The target is a putative pterin-4-alpha-carbinolamine dehydratase from Flavobacteriaceae, or possibly one domain of it, with this sequence: MTKLDHAQIENLLQELDGWTYANGSIQKSFIFKDFKEAFSIMTRIAFEAEQQNHHPNWENVYNQLTIKLNTHDVGGITQNDFDLATAIEDITSKG

The starting design is a minibinder of 91 residues: GKSKEEKIEELAEEFLEAVLNGVNYEKFPGFEIAAAVYELFKQKPTPEQLRQAIEALEEILEEVDPKLKMPIAVAKAAIKVLKEKLEELEQ

The predicted pose of the binder on its target:
């Protein structure tokens, strides 16, 4: 598990739509159609995080979800953060 | 004596209750599910939102890897808590 440098992070962010890097995390905010869609997506992400053994930080208010990812063990961003972000994009885009 | 399954269920229920009371256990299996329920309760959910949350959890439980025993137990505990809250609001 290798901490990514800034250039590596920027390259991988080019492959994700709407994700930004700040304050040691990559993050994206989502707005869903309604509460049911937001909650359903959150539960799907929760089980994906268990499958990958890599976990997001998030905040939800009604139909809005903000997700922040980092790897505490290395104090930064790793490929695991991008793997989970990619899975989150797959989960949210199939809705 | 309690079975291993019953012990897992009791631990999941205790964990969920702790998270709903504001204790942060980010590394406990199923934390994100507990956190989602916590966020819902902060928003003062309507009976319809509670039903929708129950349905979402029931749907995902049909699809998940059964080896994820503790996260599954937390999701089942969450359904129980949501149903209790729904019953409370409809009294």
């Amino acid at each position: 598990m290798t901490k990514l440098d800034h250039a590596q992070i920027e390259n991988l962010l080019q492959e994700l739509d709407g994700w930004t890097y700040a304050n040691g995390s990559i993050q994206k905010s989502f707005i869903f159609k309604d509460f049911k869609e937001a909650f359903s997506i959150m539960t799907r992400i929760a089980f994906e995080a268990e499958q990958q053994n890599h976990h997001p930080n998030w905040e939800n208010v009604y139909n809005q979800l903000t997700i922040k990812l980092n790897t505490h063990d290395v104090g930064g961003i790793t490929q695991n953060d991008f793997d989970l972000a990619t899975a989150i994009e797959d989960i949210t885009s199939k809705g | 004596g309690k079975s291993k399954e019953e012990k897992i269920e009791e631990l999941a229920e205790e964990f969920l209750e702790a998270v709903l009371n504001g204790v942060n256990y980010e590394k406990f299996p199923g934390f994100e599910i507990a956190a989602a329920v916590y966020e819902l309760f902060k928003q003062k959910p309507t009976p319809e939102q509670l039903r929708q949350a129950i349905e979402a959890l029931e749907e995902i439980l049909e699809e998940v890897d059964p080896k994820l025993k503790m996260p599954i137990a937390v999701a089942k505990a969450a359904i129980k808590v949501l149903k209790e809250k729904l019953e409370e609001l409809e009294q």

The site on the target is built around a helical face, where Phe35, Phe39, Ala46 and Phe47 offer nonpolar surface among the charged Lys36, Arg44 and Glu50. Beside it lie a loop carrying His55 and a strand running from Trp58 to Val61. The binder's third helix rests against the helical face, while its second helix reaches across to the loop and strand. All structures and binding changes described here come from a computer model, and none has been measured. Each variant alters the incumbent, meaning the best design so far, and is compared with it.

If glutamine in place of the binder's Glu39 were the only difference from the incumbent, would predicted binding stay the same? Yes, it would stay about the same, and the incumbent is kept. This position, on the second helix, only grazes the target's Asn60 with either side chain. Glutamine keeps the shape of glutamate while dropping its charge, and with so little contact in this pose, the distinction seems to matter little.

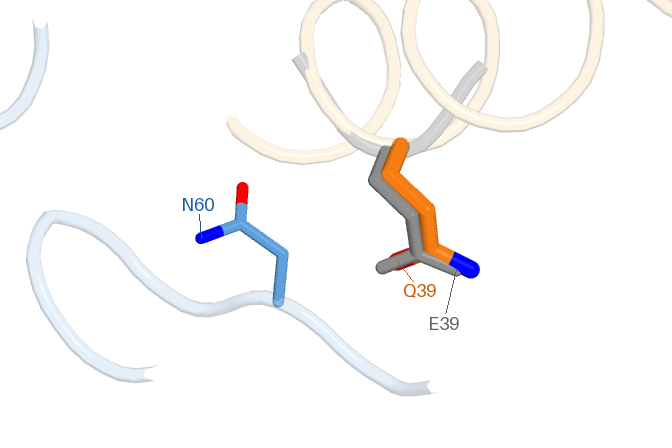
Glutamine in place of Glu39 near the target's Asn60, with the old side chain in gray, the new one in orange and the target in blue. The close-ups each come from a single predicted structure, whose polar contacts are dashed; the text counts only contacts that most of the models share.

Does the variant with asparagine in place of the binder's Glu55 outperform the incumbent? No, it is predicted to bind less well. From the third helix, Glu55 forms a salt bridge with the target's Lys36. Asparagine is shorter and neutral, and it finds no lasting contact with the target. The likely cost is the loss of that charge pair.

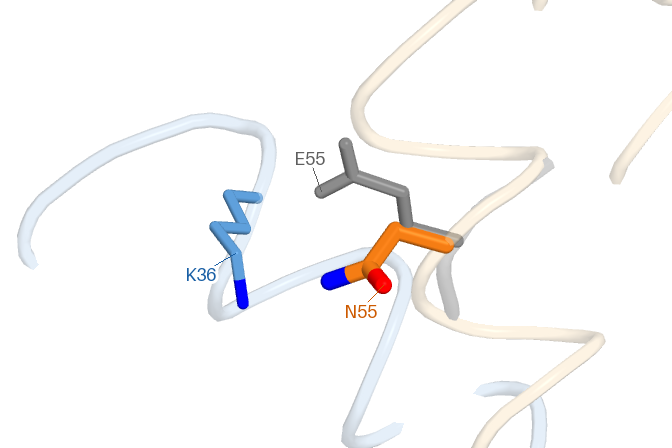
Asparagine in place of Glu55, shown with the target's Lys36.

What does arginine in place of the binder's Gln52 do to affinity? Predicted affinity decreases. Gln52, also on the third helix, lies against the target's Phe35 and Lys36, whereas arginine touches only Lys36 and brings a positive charge toward it. Elsewhere, the binder's Val37 gains contact with the target's Phe39, and its Glu39 and Gln43 with Phe35. However, the binder's Glu32 loses its hydrogen bond to His55, and Gln43 loses its bonds to the backbone of Asn60 and Tyr62. The new packing apparently does not make up for what is given up.

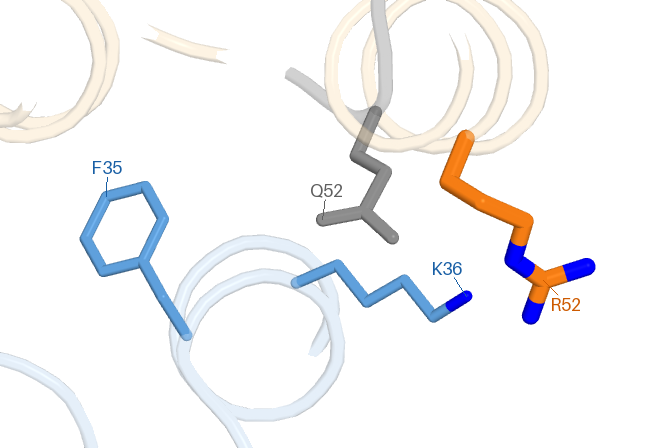
Arginine in place of Gln52, shown with the target's Phe35 and Lys36.

Would binding hold steady with leucine in place of the binder's Gln52 as the only change? No, it is expected to weaken. A nonpolar side chain might seem a natural neighbor for the target's Phe35, but leucine lets go of that ring and keeps only Lys36. The binder's Ala75 picks up contact with the target's Phe47, without rescuing the result. Leucine adds no charge, so electrostatic repulsion cannot be the only way to lose ground here.

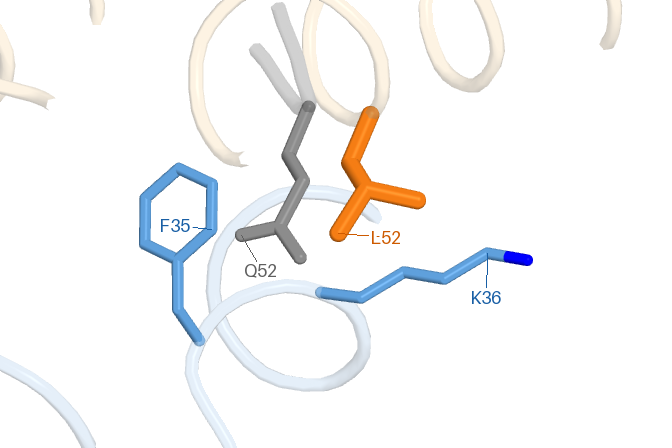
Leucine in place of Gln52, shown with the target's Phe35 and Lys36.

Does glycine in place of the binder's Ala56 give a stronger binder than the incumbent? No, predicted binding is far weaker. The alanine's methyl group sits against the target's Ser40, and glycine hardly reaches that residue. Glycine also makes a helix less stable, so the change may both leave a gap at the interface and loosen the third helix. Even a very small side chain can matter a great deal.

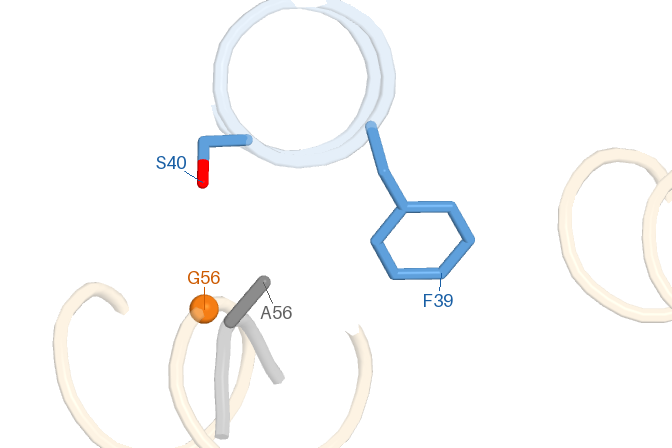
Glycine in place of Ala56, shown with the target's Phe39 and Ser40.

How does affinity respond to arginine in place of the binder's Glu39? It decreases in the model. Like the glutamate, arginine makes only glancing contact with the target's Asn60, so the contacts do not explain the decline. Its greater length or positive charge may be unwelcome, given that neutral glutamine was tolerated.

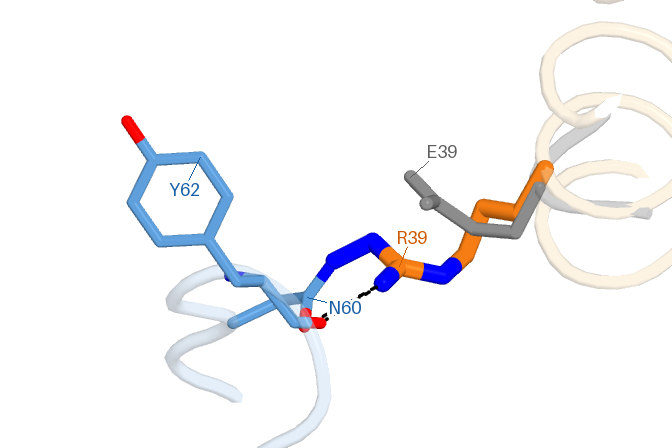
Arginine in place of Glu39, with the old binder laid onto the new pose and the target's Asn60 and Tyr62 drawn.

If the incumbent had glutamate in place of its Pro71, would binding be unchanged? No, the model expects it to fall. Pro71, on the fourth helix, nestles against the target's Phe47 and Glu50. Glutamate touches the same residues but sets its negative charge close to that of Glu50. The binder's Leu40 gains contact with the target's Phe39, yet the repulsion, perhaps together with the loss of proline's rigidity, seems to count for more.

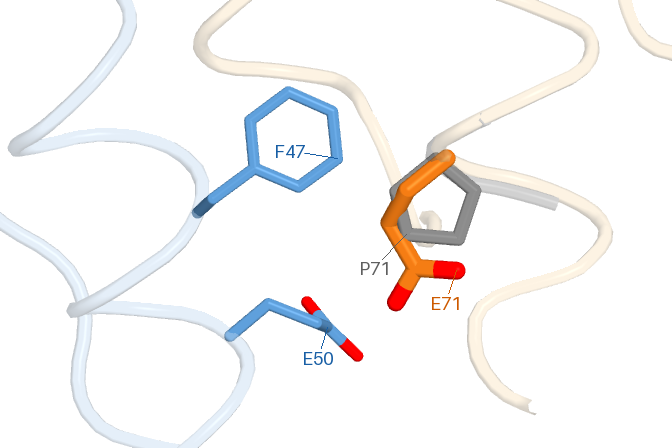
Glutamate in place of Pro71, shown with the target's Phe47 and Glu50.

Does the variant with valine in place of the binder's Gln52 beat the incumbent? No, its predicted binding is weaker. Valine keeps contact with both Phe35 and Lys36 of the target, so losing Phe35 cannot account for every decline at this position. With arginine, leucine and valine all faring worse, a reasonable inference is that the spot suits glutamine's flexible, polar but uncharged side chain. The contacts alone do not settle it.

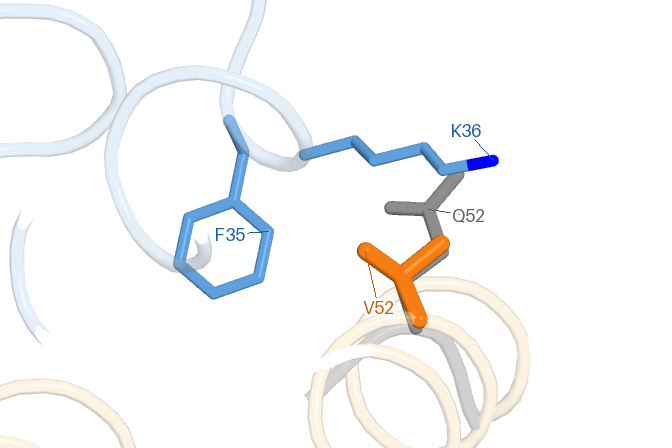
Valine in place of Gln52, shown with the target's Phe35 and Lys36.

What is the effect on affinity of arginine in place of the binder's Pro29? There is no discernible effect in the prediction, and the incumbent stays. Pro29, in the loop before the second helix, just brushes the target's Glu50. Arginine forms a salt bridge with that residue and a hydrogen bond to its backbone. The pairing looks attractive, but the cost of ordering a long side chain and giving up a rigid proline may cancel its benefit.

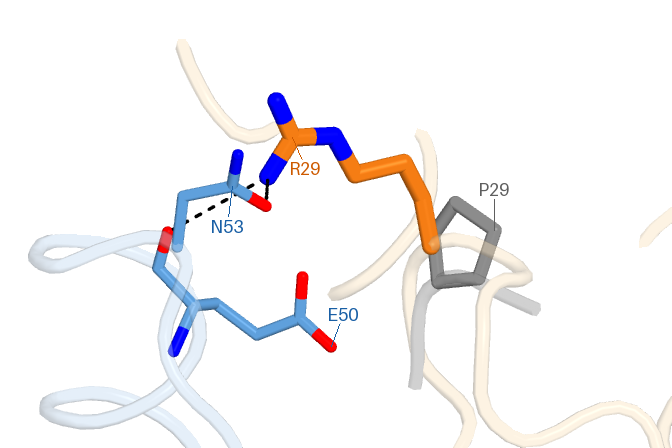
Arginine in place of Pro29, shown with the target's Glu50 and Asn53.

With methionine in place of the binder's Val64 and nothing else altered, would binding remain the same? No, it is predicted to drop sharply. Both side chains meet the target's Phe47 from the loop after the third helix, so the contacts offer no clear cause. Compact, branched valine may fit a space beside the ring that the longer, floppier methionine fills poorly.

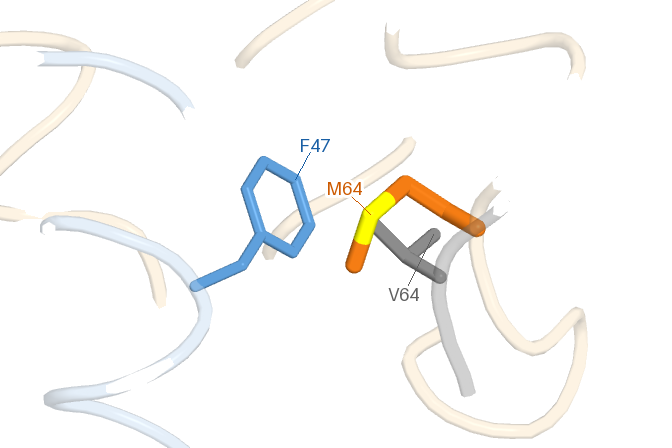
Methionine in place of Val64, shown with the target's Phe47.

Does serine in place of the binder's Ala35 outperform the incumbent? Yes, it is predicted to bind better, and this variant becomes the incumbent. The alanine, on the second helix, scarcely touches the target's Trp58. Serine adds a hydroxyl that hydrogen bonds to it, at little cost in bulk. One turn along the helix, the binder's Glu39 now bonds to the backbone of the target's Asn60, which suggests that the helix engages the strand more closely.

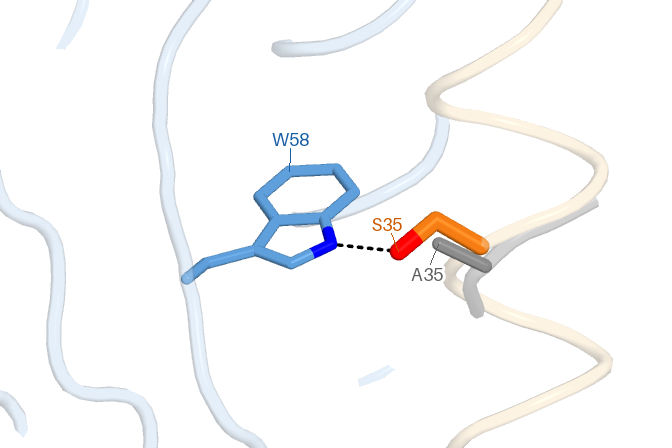
Serine in place of Ala35, shown with the target's Trp58.

What happens to affinity with glutamine in place of the binder's Glu39, now that Ser35 is present? Predicted affinity increases, and the new incumbent carries both changes. Glutamate bonds to the backbone of the target's Asn60, while glutamine bonds to the backbone of both Trp58 and Asn60 and rests against Glu59. A salt bridge from the binder's Lys27 to the target's Asp73 is lost.

An amide can both donate and accept hydrogen bonds, which suits a strand's backbone, and it brings no negative charge near Glu59. The same change made no clear difference earlier, when this position was hardly in touch with the target. Ser35 has probably positioned it to make use of that chemistry.

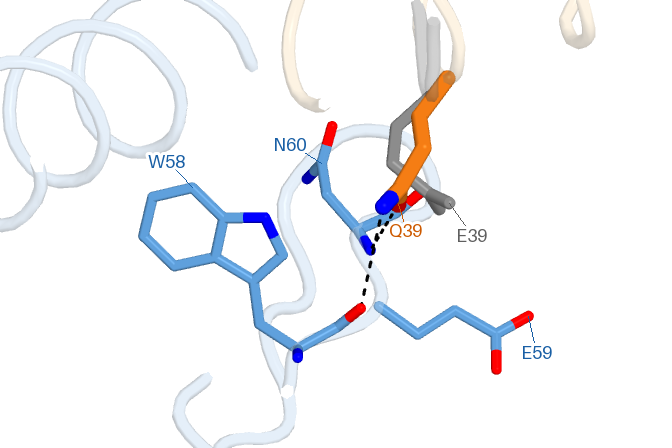
Glutamine in place of Glu39, shown with the target's Trp58, Glu59 and Asn60.

If isoleucine in place of the binder's Glu63 were the sole difference, would binding stay the same? Yes, it is computed to be about the same, so the change is not adopted. Glu63, late in the third helix, forms a salt bridge with the target's Arg44, and isoleucine makes no consistent contact. This bridge appears dispensable, unlike the one from Glu55 to Lys36. Charge pairs that look alike in a structure need not be worth the same.

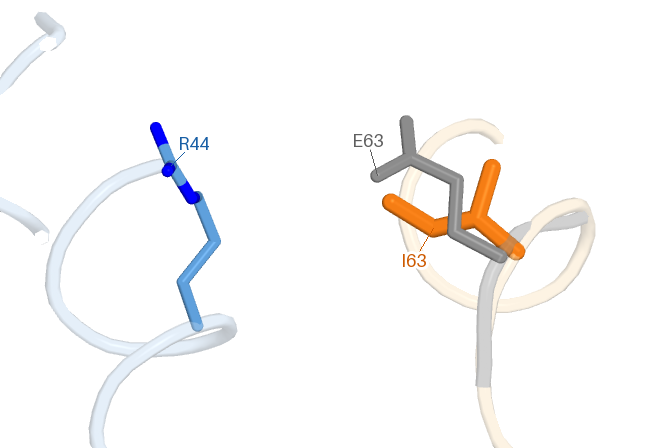
Isoleucine in place of Glu63, shown with the target's Arg44.

Does the variant with serine in place of the binder's Glu32 do better than the incumbent? Yes, its predicted binding is stronger, and it takes over as incumbent. Glu32, early in the second helix, lies against the target's Ala46, His55, Pro56 and Trp58 and hydrogen bonds to His55, but its charge sits close to Glu50. Serine gives up Pro56 and Trp58, keeps the Ala46 contact and the His55 bond, and adds a backbone hydrogen bond with Glu50.

The preceding loop of the binder also engages, with Glu26 bonding to the target's His55 and His72, and Lys27 regaining its salt bridge to Asp73. Some packing is lost, between the binder's Ile33 and the target's Thr43, and between the binder's Ala36 and Leu57 and the target's Phe39. Relief of the repulsion and the added polar contacts plausibly outweigh those losses.

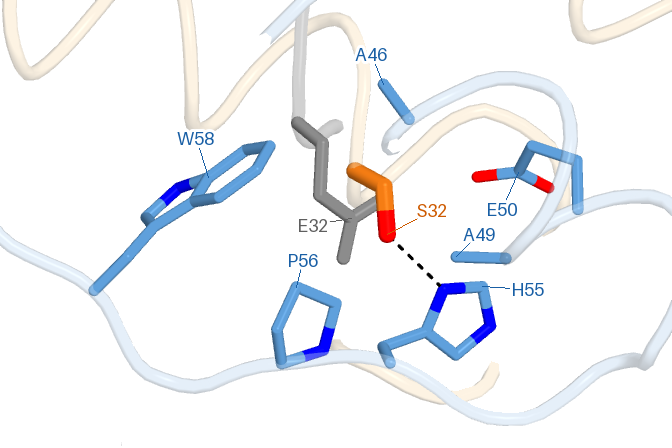
Serine in place of Glu32, shown with the target's Ala46, Ala49, Glu50, His55, Pro56 and Trp58.

How does glutamine in place of the binder's Leu40 affect affinity? Modelled affinity goes down. From the second helix, Leu40 touches the target's Phe35 and Phe39, while glutamine keeps only Phe35. The binder's Ala56 gains contact with Phe39, but a polar amide is probably a poor substitute for leucine among these aromatic rings.

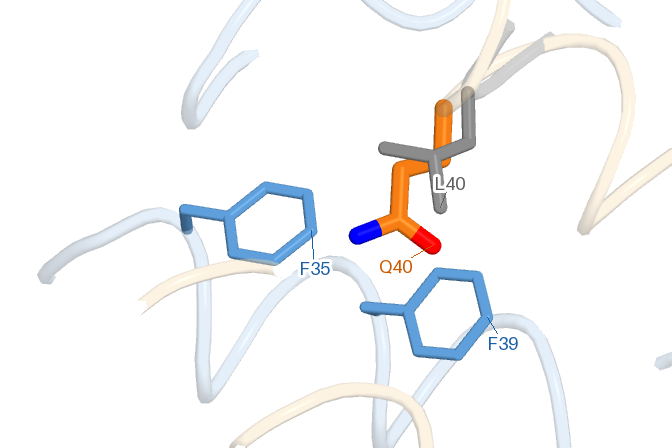
Glutamine in place of Leu40, shown with the target's Phe35 and Phe39.

Would tyrosine in place of the binder's Phe31 leave binding as it is? Yes, predicted binding is essentially unchanged, and the incumbent is retained. This residue, at the start of the second helix, hydrogen bonds to the target's Glu50 through its backbone, which either amino acid can do. The added hydroxyl finds no new partner on the target.

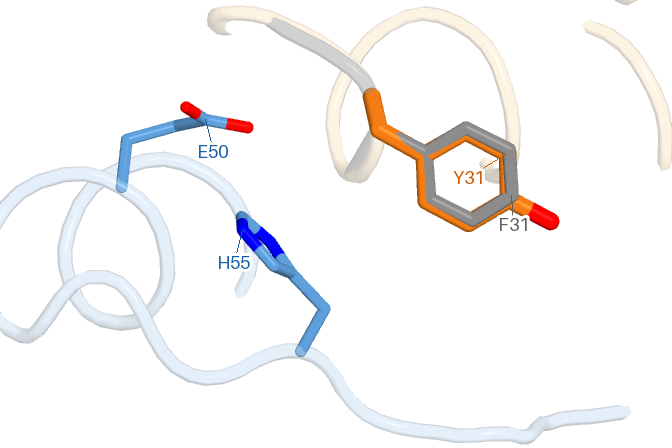
Tyrosine in place of Phe31, shown with the target's Glu50 and His55.

The best design overall carries serine in place of Glu32, serine in place of Ala35 and glutamine in place of Glu39. It is predicted to bind far better than the starting design, and the model is confident about its interface. Its sequence is: GKSKEEKIEELAEEFLEAVLNGVNYEKFPGFSIASAVYQLFKQKPTPEQLRQAIEALEEILEEVDPKLKMPIAVAKAAIKVLKEKLEELEQ

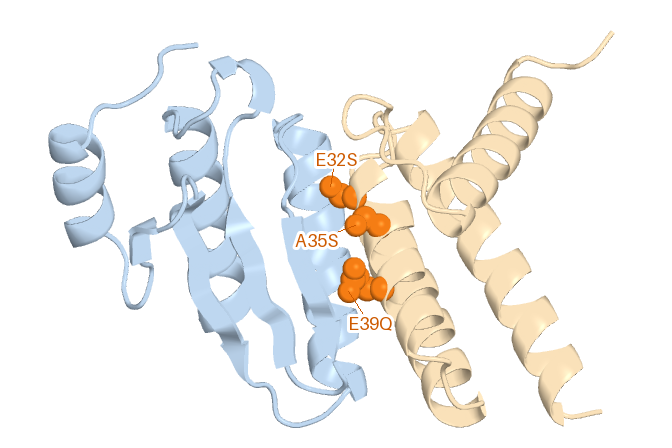
The final complex, with the target in pale blue, the binder in pale orange and the side chains that differ from the start as orange spheres.

Against this target, the predictions favor neutral, polar side chains where the binder's second helix meets the target's loop and strand. Ser32 bonds to His55, Ser35 to Trp58, and Gln39, with Ser35 in place, to the backbone of Trp58 and Asn60. The binder's Gln43 continues this bonding to Asn60 and Tyr62. On the target's helical face, they favor closely fitted nonpolar residues: Leu40 against Phe35 and Phe39, Ala56 against Ser40, and Val64 and Pro71 against Phe47. Near the target's Lys36, they favor keeping the binder's Gln52 and the negative charge of Glu55.

The predictions argue against an acidic side chain at binder position 32 or 71, close to the target's Glu50. They also disfavor arginine at 39 and glutamine at 40, and especially glycine at 56 and methionine at 64. Binder positions 29, 31 and 63 tolerate the changes tried, so a salt bridge gained or lost is not by itself a reason to expect different binding.